Mutating a nanobody against a DUF2796 protein

Our target is the DUF2796 domain-containing protein from Paraferrimonas sedimenticola.

Here is its sequence: MVKLGSLKSVDKSNSTMQLFKILAVLSAGLFTHSAIACGNHDLAHMDMALEGQRLDISLSVPADSLVHAGHQDSHAAIATAKSLLEDPSQTFAIPANAQCQPVRVQPDWNDIDHKHADGHMHVDVTVRYQFTCDNPEQLTDVSVRLFEHFDALSKVKVQIIDQDSQHQMELNSDSANVALQAE

And here is the starting nanobody, numbered sequentially along the chain: QVQLQESGGGLVQAGGSLRLSCAASGHTFRILAMGWFRQAPGKEREFVGAINVFFGDTSYADSVKDRFTISRDNAKNTVYLEMNNLKPEDTAVYYCAASRSLRDRMSPDDPRLYWGQGTQVTVSS

A model of the two together, with the target as the first chain:
Amino acid sequence: MVKLGSLKSVDKSNSTMQLFKILAVLSAGLFTHSAIACGNHDLAHMDMALEGQRLDISLSVPADSLVHAGHQDSHAAIATAKSLLEDPSQTFAIPANAQCQPVRVQPDWNDIDHKHADGHMHVDVTVRYQFTCDNPEQLTDVSVRLFEHFDALSKVKVQIIDQDSQHQMELNSDSANVALQAE
Amino acid sequence: QVQLQESGGGLVQAGGSLRLSCAASGHTFRILAMGWFRQAPGKEREFVGAINVFFGDTSYADSVKDRFTISRDNAKNTVYLEMNNLKPEDTAVYYCAASRSLRDRMSPDDPRLYWGQGTQVTVSS
Repeated sequence: MVKLGSLKSVDKSNSTMQLFKILAVLSAGLFTHSAIACGNHDLAHMDMALEGQRLDISLSVPADSLVHAGHQDSHAAIATAKSLLEDPSQTFAIPANAQCQPVRVQPDWNDIDHKHADGHMHVDVTVRYQFTCDNPEQLTDVSVRLFEHFDALSKVKVQIIDQDSQHQMELNSDSANVALQAE
Repeated sequence: QVQLQESGGGLVQAGGSLRLSCAASGHTFRILAMGWFRQAPGKEREFVGAINVFFGDTSYADSVKDRFTISRDNAKNTVYLEMNNLKPEDTAVYYCAASRSLRDRMSPDDPRLYWGQGTQVTVSS
């Protein structure tokens, strides 16, 4: 049995009230993550789960973050966004030494082609990714490439789960790397 | 702390159907899989089936494959066990379990599992 747990740990004595609330939200939110409506059109959510050679990622993005306001045909912008999100190499940069191969990509587009009368798409889309990594001890970090493609996206909140710990961090265009090894 | 609440057990005639539910709540480690075990009188607790939370993949013990179906309701943090074509040998206490593991099969000896209190299913002949 191969476990990722020894790569990271979060000491409960170092936990703040925010960490306990984060753990509670993660436990309750696993089954309802895609159903959570976000009030922010520029904030995405991402879960990363590591176990042995397996890295699973679930990304939930407001549809409005995937298109520019104003000038272009939103159908073309949506088609481009779908193509980018379905390509793991356009979504993530993973250390080559970890030898991660994408083995599954499962999008849920939630009918993003439809605009409401106010010109906005009031839905989130979810894309789930599974990687198998031959050298998981080399999986030190993951860079998120979403800000390279989607200038309406301001932030991504990331929950990282391994065998021994859970923690959260926030990404933006200036800081888009998820550290997977503590210290 | 994770809390699991089973419901839906009862008495049913052979050939009949039941649907068990397990609602998860609480504040602890992220749950990556949920599953069902059962324990008949005088027997050890055995795996019935499990569902992966990320992708919804399911696995089943051979003895219940094609008769039992596990599903989930993301909005309610609930997993279900649909039991069809029930047989007297399906009589047992059914337990819901939650795991931080992505593995397809859970072991009843795994100390990382969280357990419900169990619900009785009795199949009369």

Every structure and outcome we discuss is a computed prediction, and none has been confirmed by experiment.

We begin with F29R and R30M in CDR1, plus N52G in CDR2. The complex with this variant is predicted to be far tighter than with the starting design. Originally, the binder's Arg30 forms a salt bridge with target Asp47, while Phe29 only grazes the surface. Now the pose shifts, and Arg29 takes over that bridge and hydrogen-bonds through its backbone to target Gln159. Met30 makes light contact, Gly52 makes no lasting contact, and the binder's Arg112 gains a hydrogen bond to target Gln163. Moving the positive charge may be what helps, though we cannot separate the mutations. All three carry forward, and this becomes the incumbent, our best design so far.

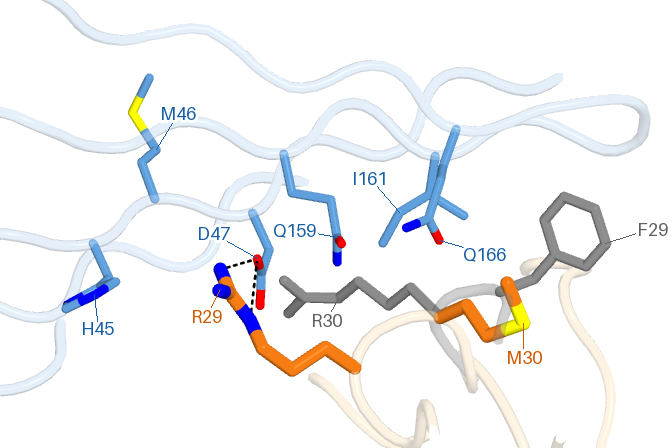
F29R and R30M near target Asp47, Gln159, Ile161 and Gln166, with old side chains gray, new ones orange and target residues blue. In every panel, a dashed line is a polar contact in that particular model; some don't hold up in repeat predictions, and the text doesn't count them.

Next come L32F, F54L and D57E. Here is the prediction: binding is sharply down. In the incumbent, Leu32 rests against target Ala49 and Ile161, Phe54 covers target Asp47 and the strand from Asp56 to Ser58, and Asp57 pairs with target Arg104. The variant cannot be placed reliably, so we have no new contacts to read. Each swap keeps its broad chemical character, which suggests that size and shape matter somewhere among these positions.

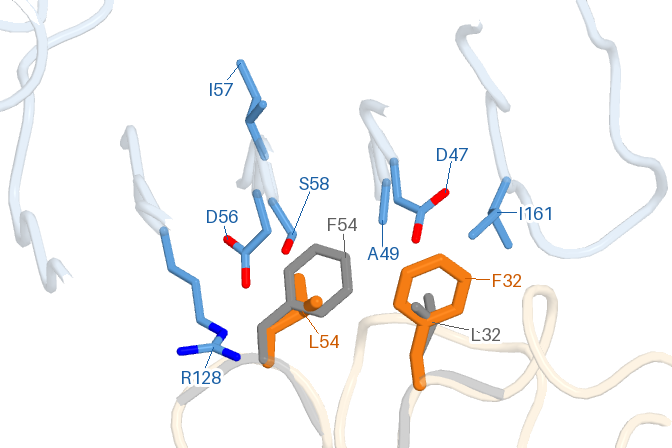
F54L and L32F overlaid on the incumbent's pose, near target Ala49, Asp56 and Ile161.

Now take I31P, L102F and R105T. Predicted binding after these mutations is better than the incumbent's. In CDR3, Phe102 meets the same target residues as the leucine did, Ala49, Glu51, Arg54 and Asp56, and keeps the backbone hydrogen bond to Glu51. A flat ring may cover this patch more fully. Binder positions 31 and 105 have no stable contact before or after, but could influence loop shape. The pose shifts too: Arg29 trades its bonds to target Asp47 and Gln159 for one to the backbone of Asp162, and both Arg29 and Met30 settle against target Ile161 as Leu32 leaves it. We keep all three mutations.

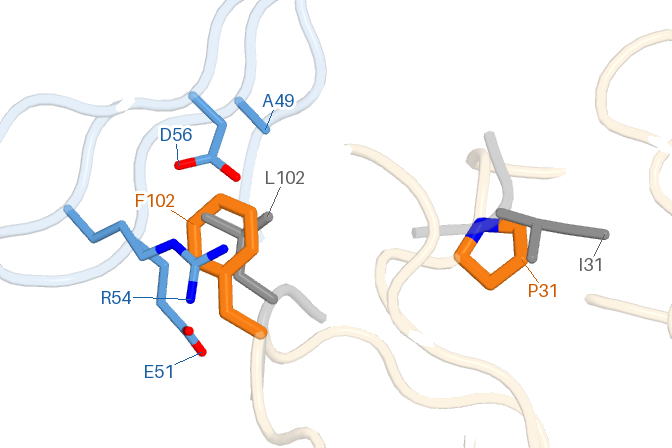
L102F and I31P, shown with target Ala49, Glu51, Arg54 and Asp56.

On that design we add D104L and R112L. The modelled complex is tighter than the incumbent's. Binder position 104 holds no lasting contact either way. Arg112 has by now formed a salt bridge with target Glu51, whereas Leu112 merely brushes target Gln163. But the binder's Arg103 picks up the bridge, so the acid still has a partner, while Arg29 slips off target Ile161. Removing the neighbouring aspartate may free Arg103, although the contacts do not clearly explain the gain. This variant is the new incumbent.

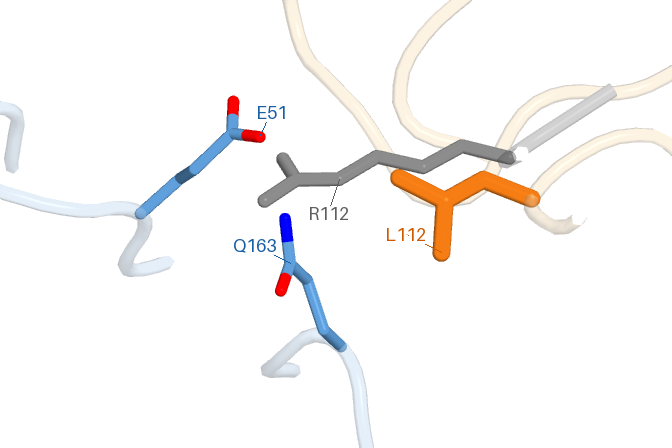
R112L, shown with target Glu51 and Gln163.

The next variant carries L32Y, D57Q and S101N. The computed call is that binding falls steeply, and no trustworthy pose emerges. In the incumbent, Leu32 touches target Ala49, Asp57 bridges to target Arg104, and Ser101 hydrogen-bonds to target Glu51. Glutamine lacks the charge for that bridge, and the other two replacements need more room. Any of these could be responsible.

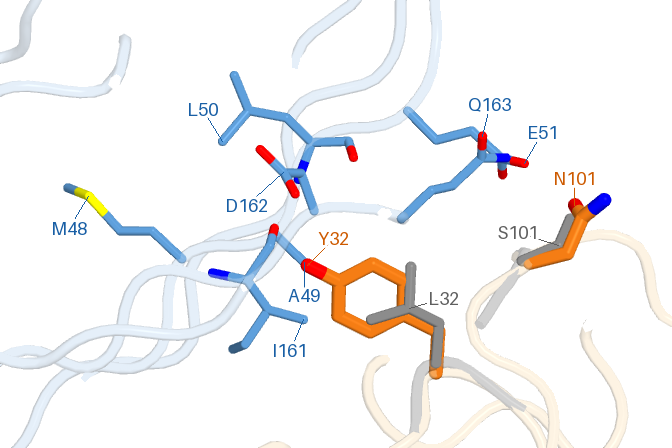
L32Y and S101N overlaid on the incumbent's pose, near target Ala49, Glu51 and Ile161.

What about F55W, R100N and S101K? Binding is predicted to be far worse than the incumbent's. Trp55 keeps most of the phenylalanine's contacts and hydrogen-bonds to target Asp56. However, Asn100 lies against target Ile161 without the arginine's bond to the Gln163 backbone, and Lys101 touches target Glu51 without the serine's hydrogen bond. Arg29 also lets go of target Gln163 through Ser165, though Thr28 gains a bond to target Gln166. Notice that placing a lysine beside an acid does not guarantee a salt bridge.

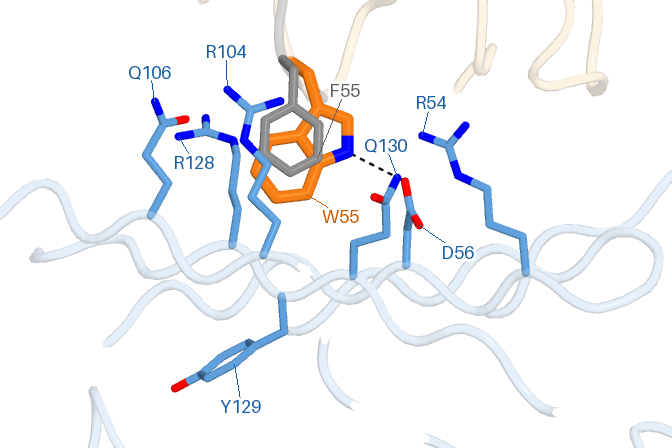
F55W, shown with target Asp56, Arg104, Arg128 and Tyr129.

We turn to M30N, R100H and F102Y. This complex is expected to be much looser than the incumbent's. Asn30 keeps a backbone bond to target Gln166 but gives up the methionine's contact with target Asp47 and Ile161. His100 loses the bond to target Gln163. Tyr102 adds a hydrogen bond to the backbone of target Ala49, yet the binder's Leu32 leaves that alanine and Arg103 loses its salt bridge. The losses seem to outweigh the new bond and some fresh packing elsewhere.

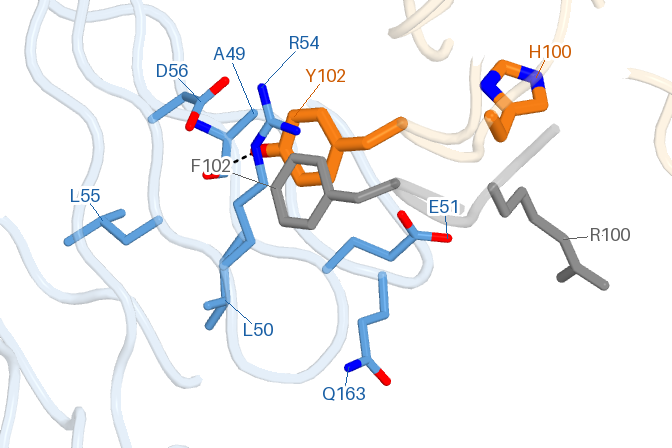
F102Y and R100H, shown with target Ala49, Glu51 and Gln163.

For F102W with L112W, the prediction is that binding drops a long way. The nanobody adopts a different pose. Trp102 touches target Leu50 but loses target Asp56 and the backbone bond to Glu51, and Trp112 finds no steady partner where leucine skimmed target Gln163. Tryptophan may be too large for the site at 102, though the other mutation could contribute.

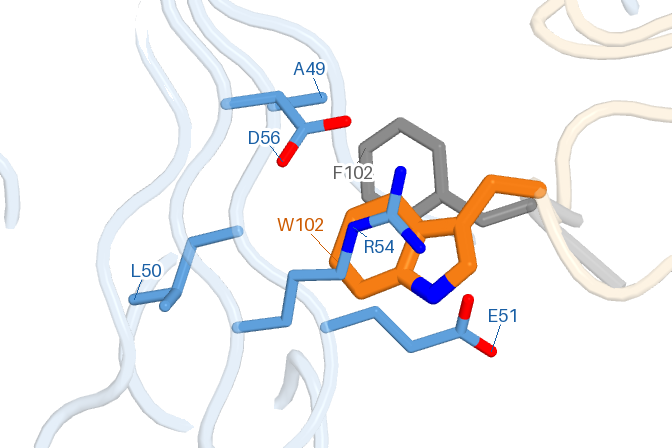
F102W, shown with target Ala49, Leu50, Glu51, Arg54 and Asp56.

Consider M30Y, F55Q and S101N. Modelled binding is much worse than the incumbent's, with no dependable placement on the target. The incumbent's Phe55 lies across target Asp56, Arg104, Gln106 and Arg128 through Gln130, a broad surface that flexible, polar glutamine may cover poorly. The variant also puts at risk Met30's contact with target Ile161 and Ser101's bond to target Glu51.

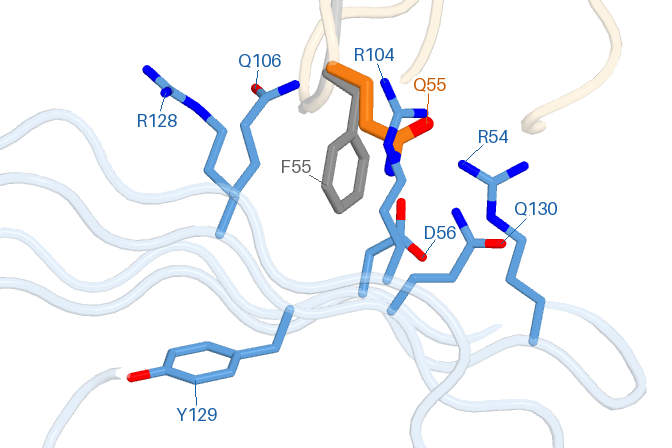
F55Q overlaid on the incumbent's pose, near target Arg104, Gln106 and Tyr129.

Now we try R29Q, F55Y and D57E. The predicted complex is far looser than the incumbent's, and its geometry is uncertain. The incumbent's Arg29 hydrogen-bonds to the target backbone from Asp162 to Asp164, which the shorter glutamine may struggle to reproduce. Meanwhile, Phe55 and Asp57 both meet target Arg104, so adding a hydroxyl to one and lengthening the other might disturb that shared site.

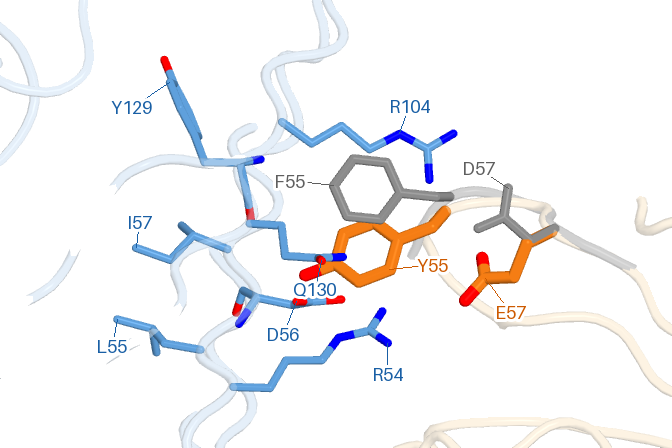
F55Y and D57E overlaid on the incumbent's pose, near target Asp56, Arg104 and Gln130.

Here is the computed call for F54E, F55I and S101K: binding is far down. Without a credible pose, we reason from what is removed. Both CDR2 rings disappear, along with the serine hydroxyl near target Glu51. Glu54 would also bring a negative charge close to target Asp47 and Asp56, where repulsion is plausible.

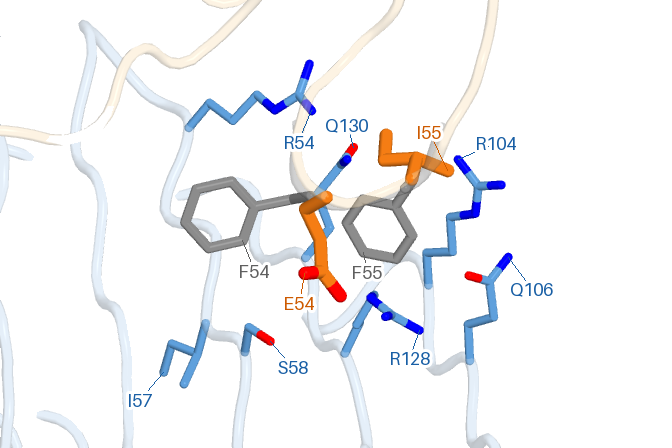
F54E and F55I overlaid on the incumbent's pose, near target Ile57, Ser58, Arg104 and Arg128.

With F54S and S101D, binding is expected to be far weaker than the incumbent's, and the binder's position is unresolved. Serine is probably too small to replace Phe54 across target Asp47, Ala49 and Asp56 through Ser58. At binder position 101, aspartate would face target Glu51 with a like charge where serine offers a hydrogen bond.

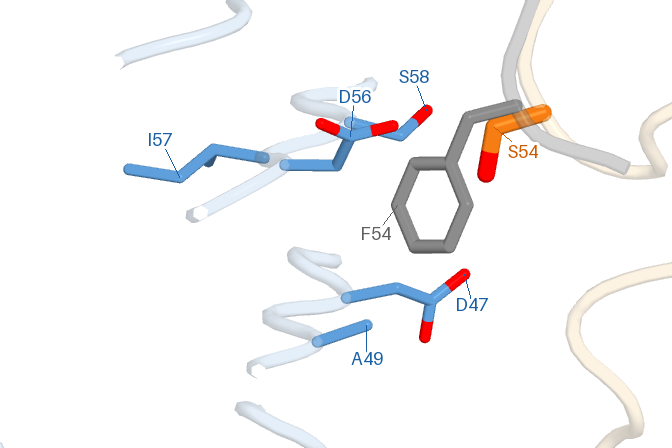
F54S overlaid on the incumbent's pose, near target Asp47, Ala49, Asp56 and Ser58.

Next, R29H is paired with F55W. The complex is computed to be much looser than the incumbent's. His29 still touches target Ser165 and Gln166, but the arginine's hydrogen bonds to the target backbone are gone. Trp55 again bonds to target Asp56, and this time the binder's Asp57 loses its bridge to target Arg104. Both Trp55 variants also lose Arg29's hold on the target loop, so we cannot blame the larger ring alone.

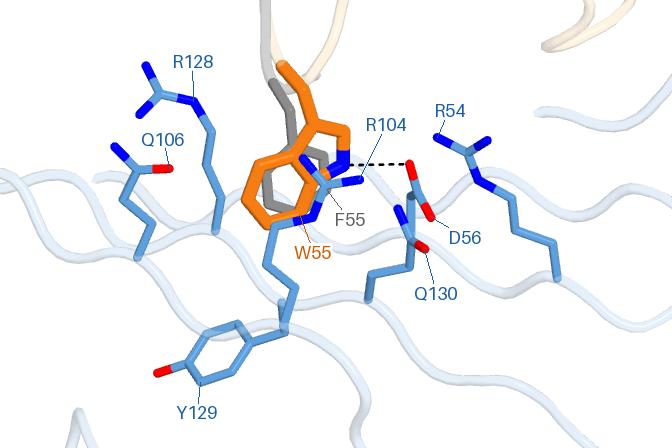
F55W beside target Asp56, Arg104, Gln106 and Gln130.

Take R29F, G52R and F102L. The forecast is that binding is heavily reduced, with no convincing pose. Two of these mutations restore starting residues: Phe29 has no side-chain donors for the target backbone around Gln163, and Leu102 offers less surface to the patch around target Glu51. The binder's Gly52 has no stable contact to lose, but an arginine there might crowd CDR2.

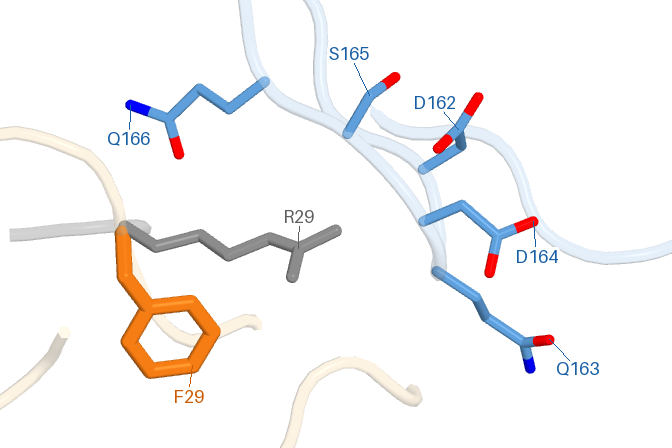
R29F overlaid on the incumbent's pose, near target Asp162 through Gln166.

Then we have F54E, F55Q and F102L. Predicted binding is far poorer than the incumbent's, and the variant cannot be positioned with confidence. The three phenylalanines that lie on the target's strands all go at once. Lost packing is a reasonable explanation, perhaps compounded by Glu54 approaching the target's aspartates.

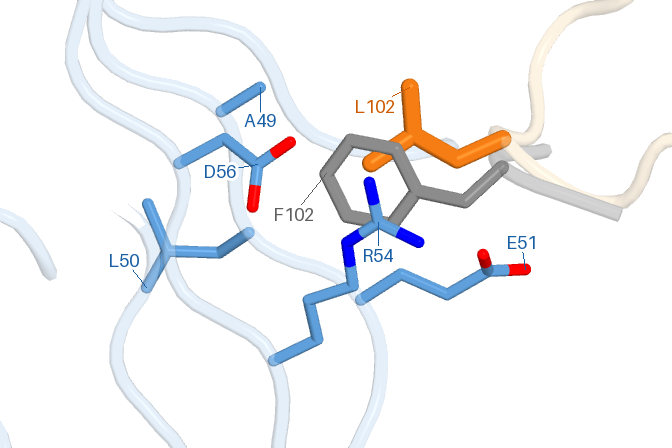
F102L overlaid on the incumbent's pose, near target Ala49, Glu51, Arg54 and Asp56.

We move to F54L with D57A. The modelled complex is far looser than the incumbent's, again without a reliable structure. Leucine is hydrophobic but lacks Phe54's broad face, and alanine cannot form the bridge to target Arg104. Both variants with Leu54 also change binder Asp57, so their separate costs remain unknown.

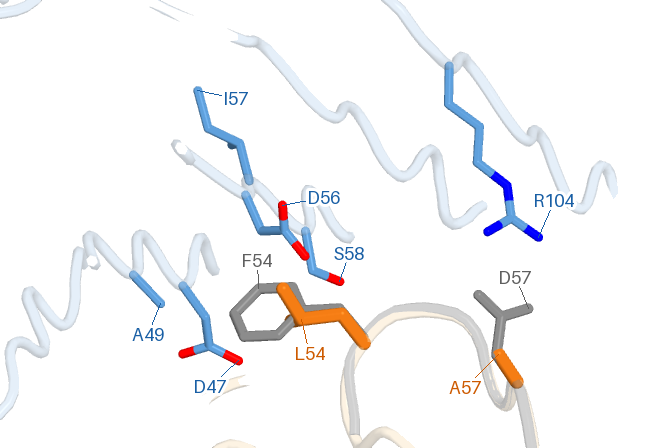
F54L and D57A overlaid on the incumbent's pose, near target Asp56, Ile57, Ser58 and Arg104.

The best design overall is therefore the fourth variant, carrying F29R, R30M, I31P, N52G, L102F, D104L, R105T and R112L. It is predicted to bind far better than the starting nanobody, and its interface is modelled with confidence.

Here is its sequence: QVQLQESGGGLVQAGGSLRLSCAASGHTRMPLAMGWFRQAPGKEREFVGAIGVFFGDTSYADSVKDRFTISRDNAKNTVYLEMNNLKPEDTAVYYCAASRSFRLTMSPDDPLLYWGQGTQVTVSS

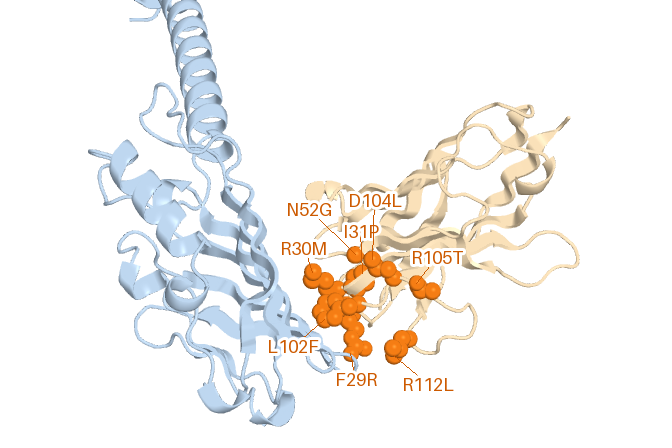
The whole final complex, with the target pale blue, the binder pale orange and side chains that differ from the start as orange spheres.

So what does this target want? Mutations always come in groups here, so each preference is an inference. The predictions favor phenylalanines at binder positions 54, 55 and 102, lying across the target's strands. Around them, they favor well-matched polar partners: Asp57 for target Arg104, and Ser101 and Arg103 for target Glu51. They also favor long hydrogen-bond donors, Arg29 and Arg100, reaching the target backbone around Gln163, and medium-sized hydrophobic side chains, with Met30 against target Ile161 and Leu32 against target Ala49.

The same predictions argue against trading those phenylalanines for smaller, polar or bulkier residues, putting rings at binder position 32, replacing Arg29 or Asp57, enlarging Ser101, or bringing acids up to target Asp47, Glu51 and Asp56. Above all, they favor keeping the aromatic packing and its surrounding polar contacts intact together.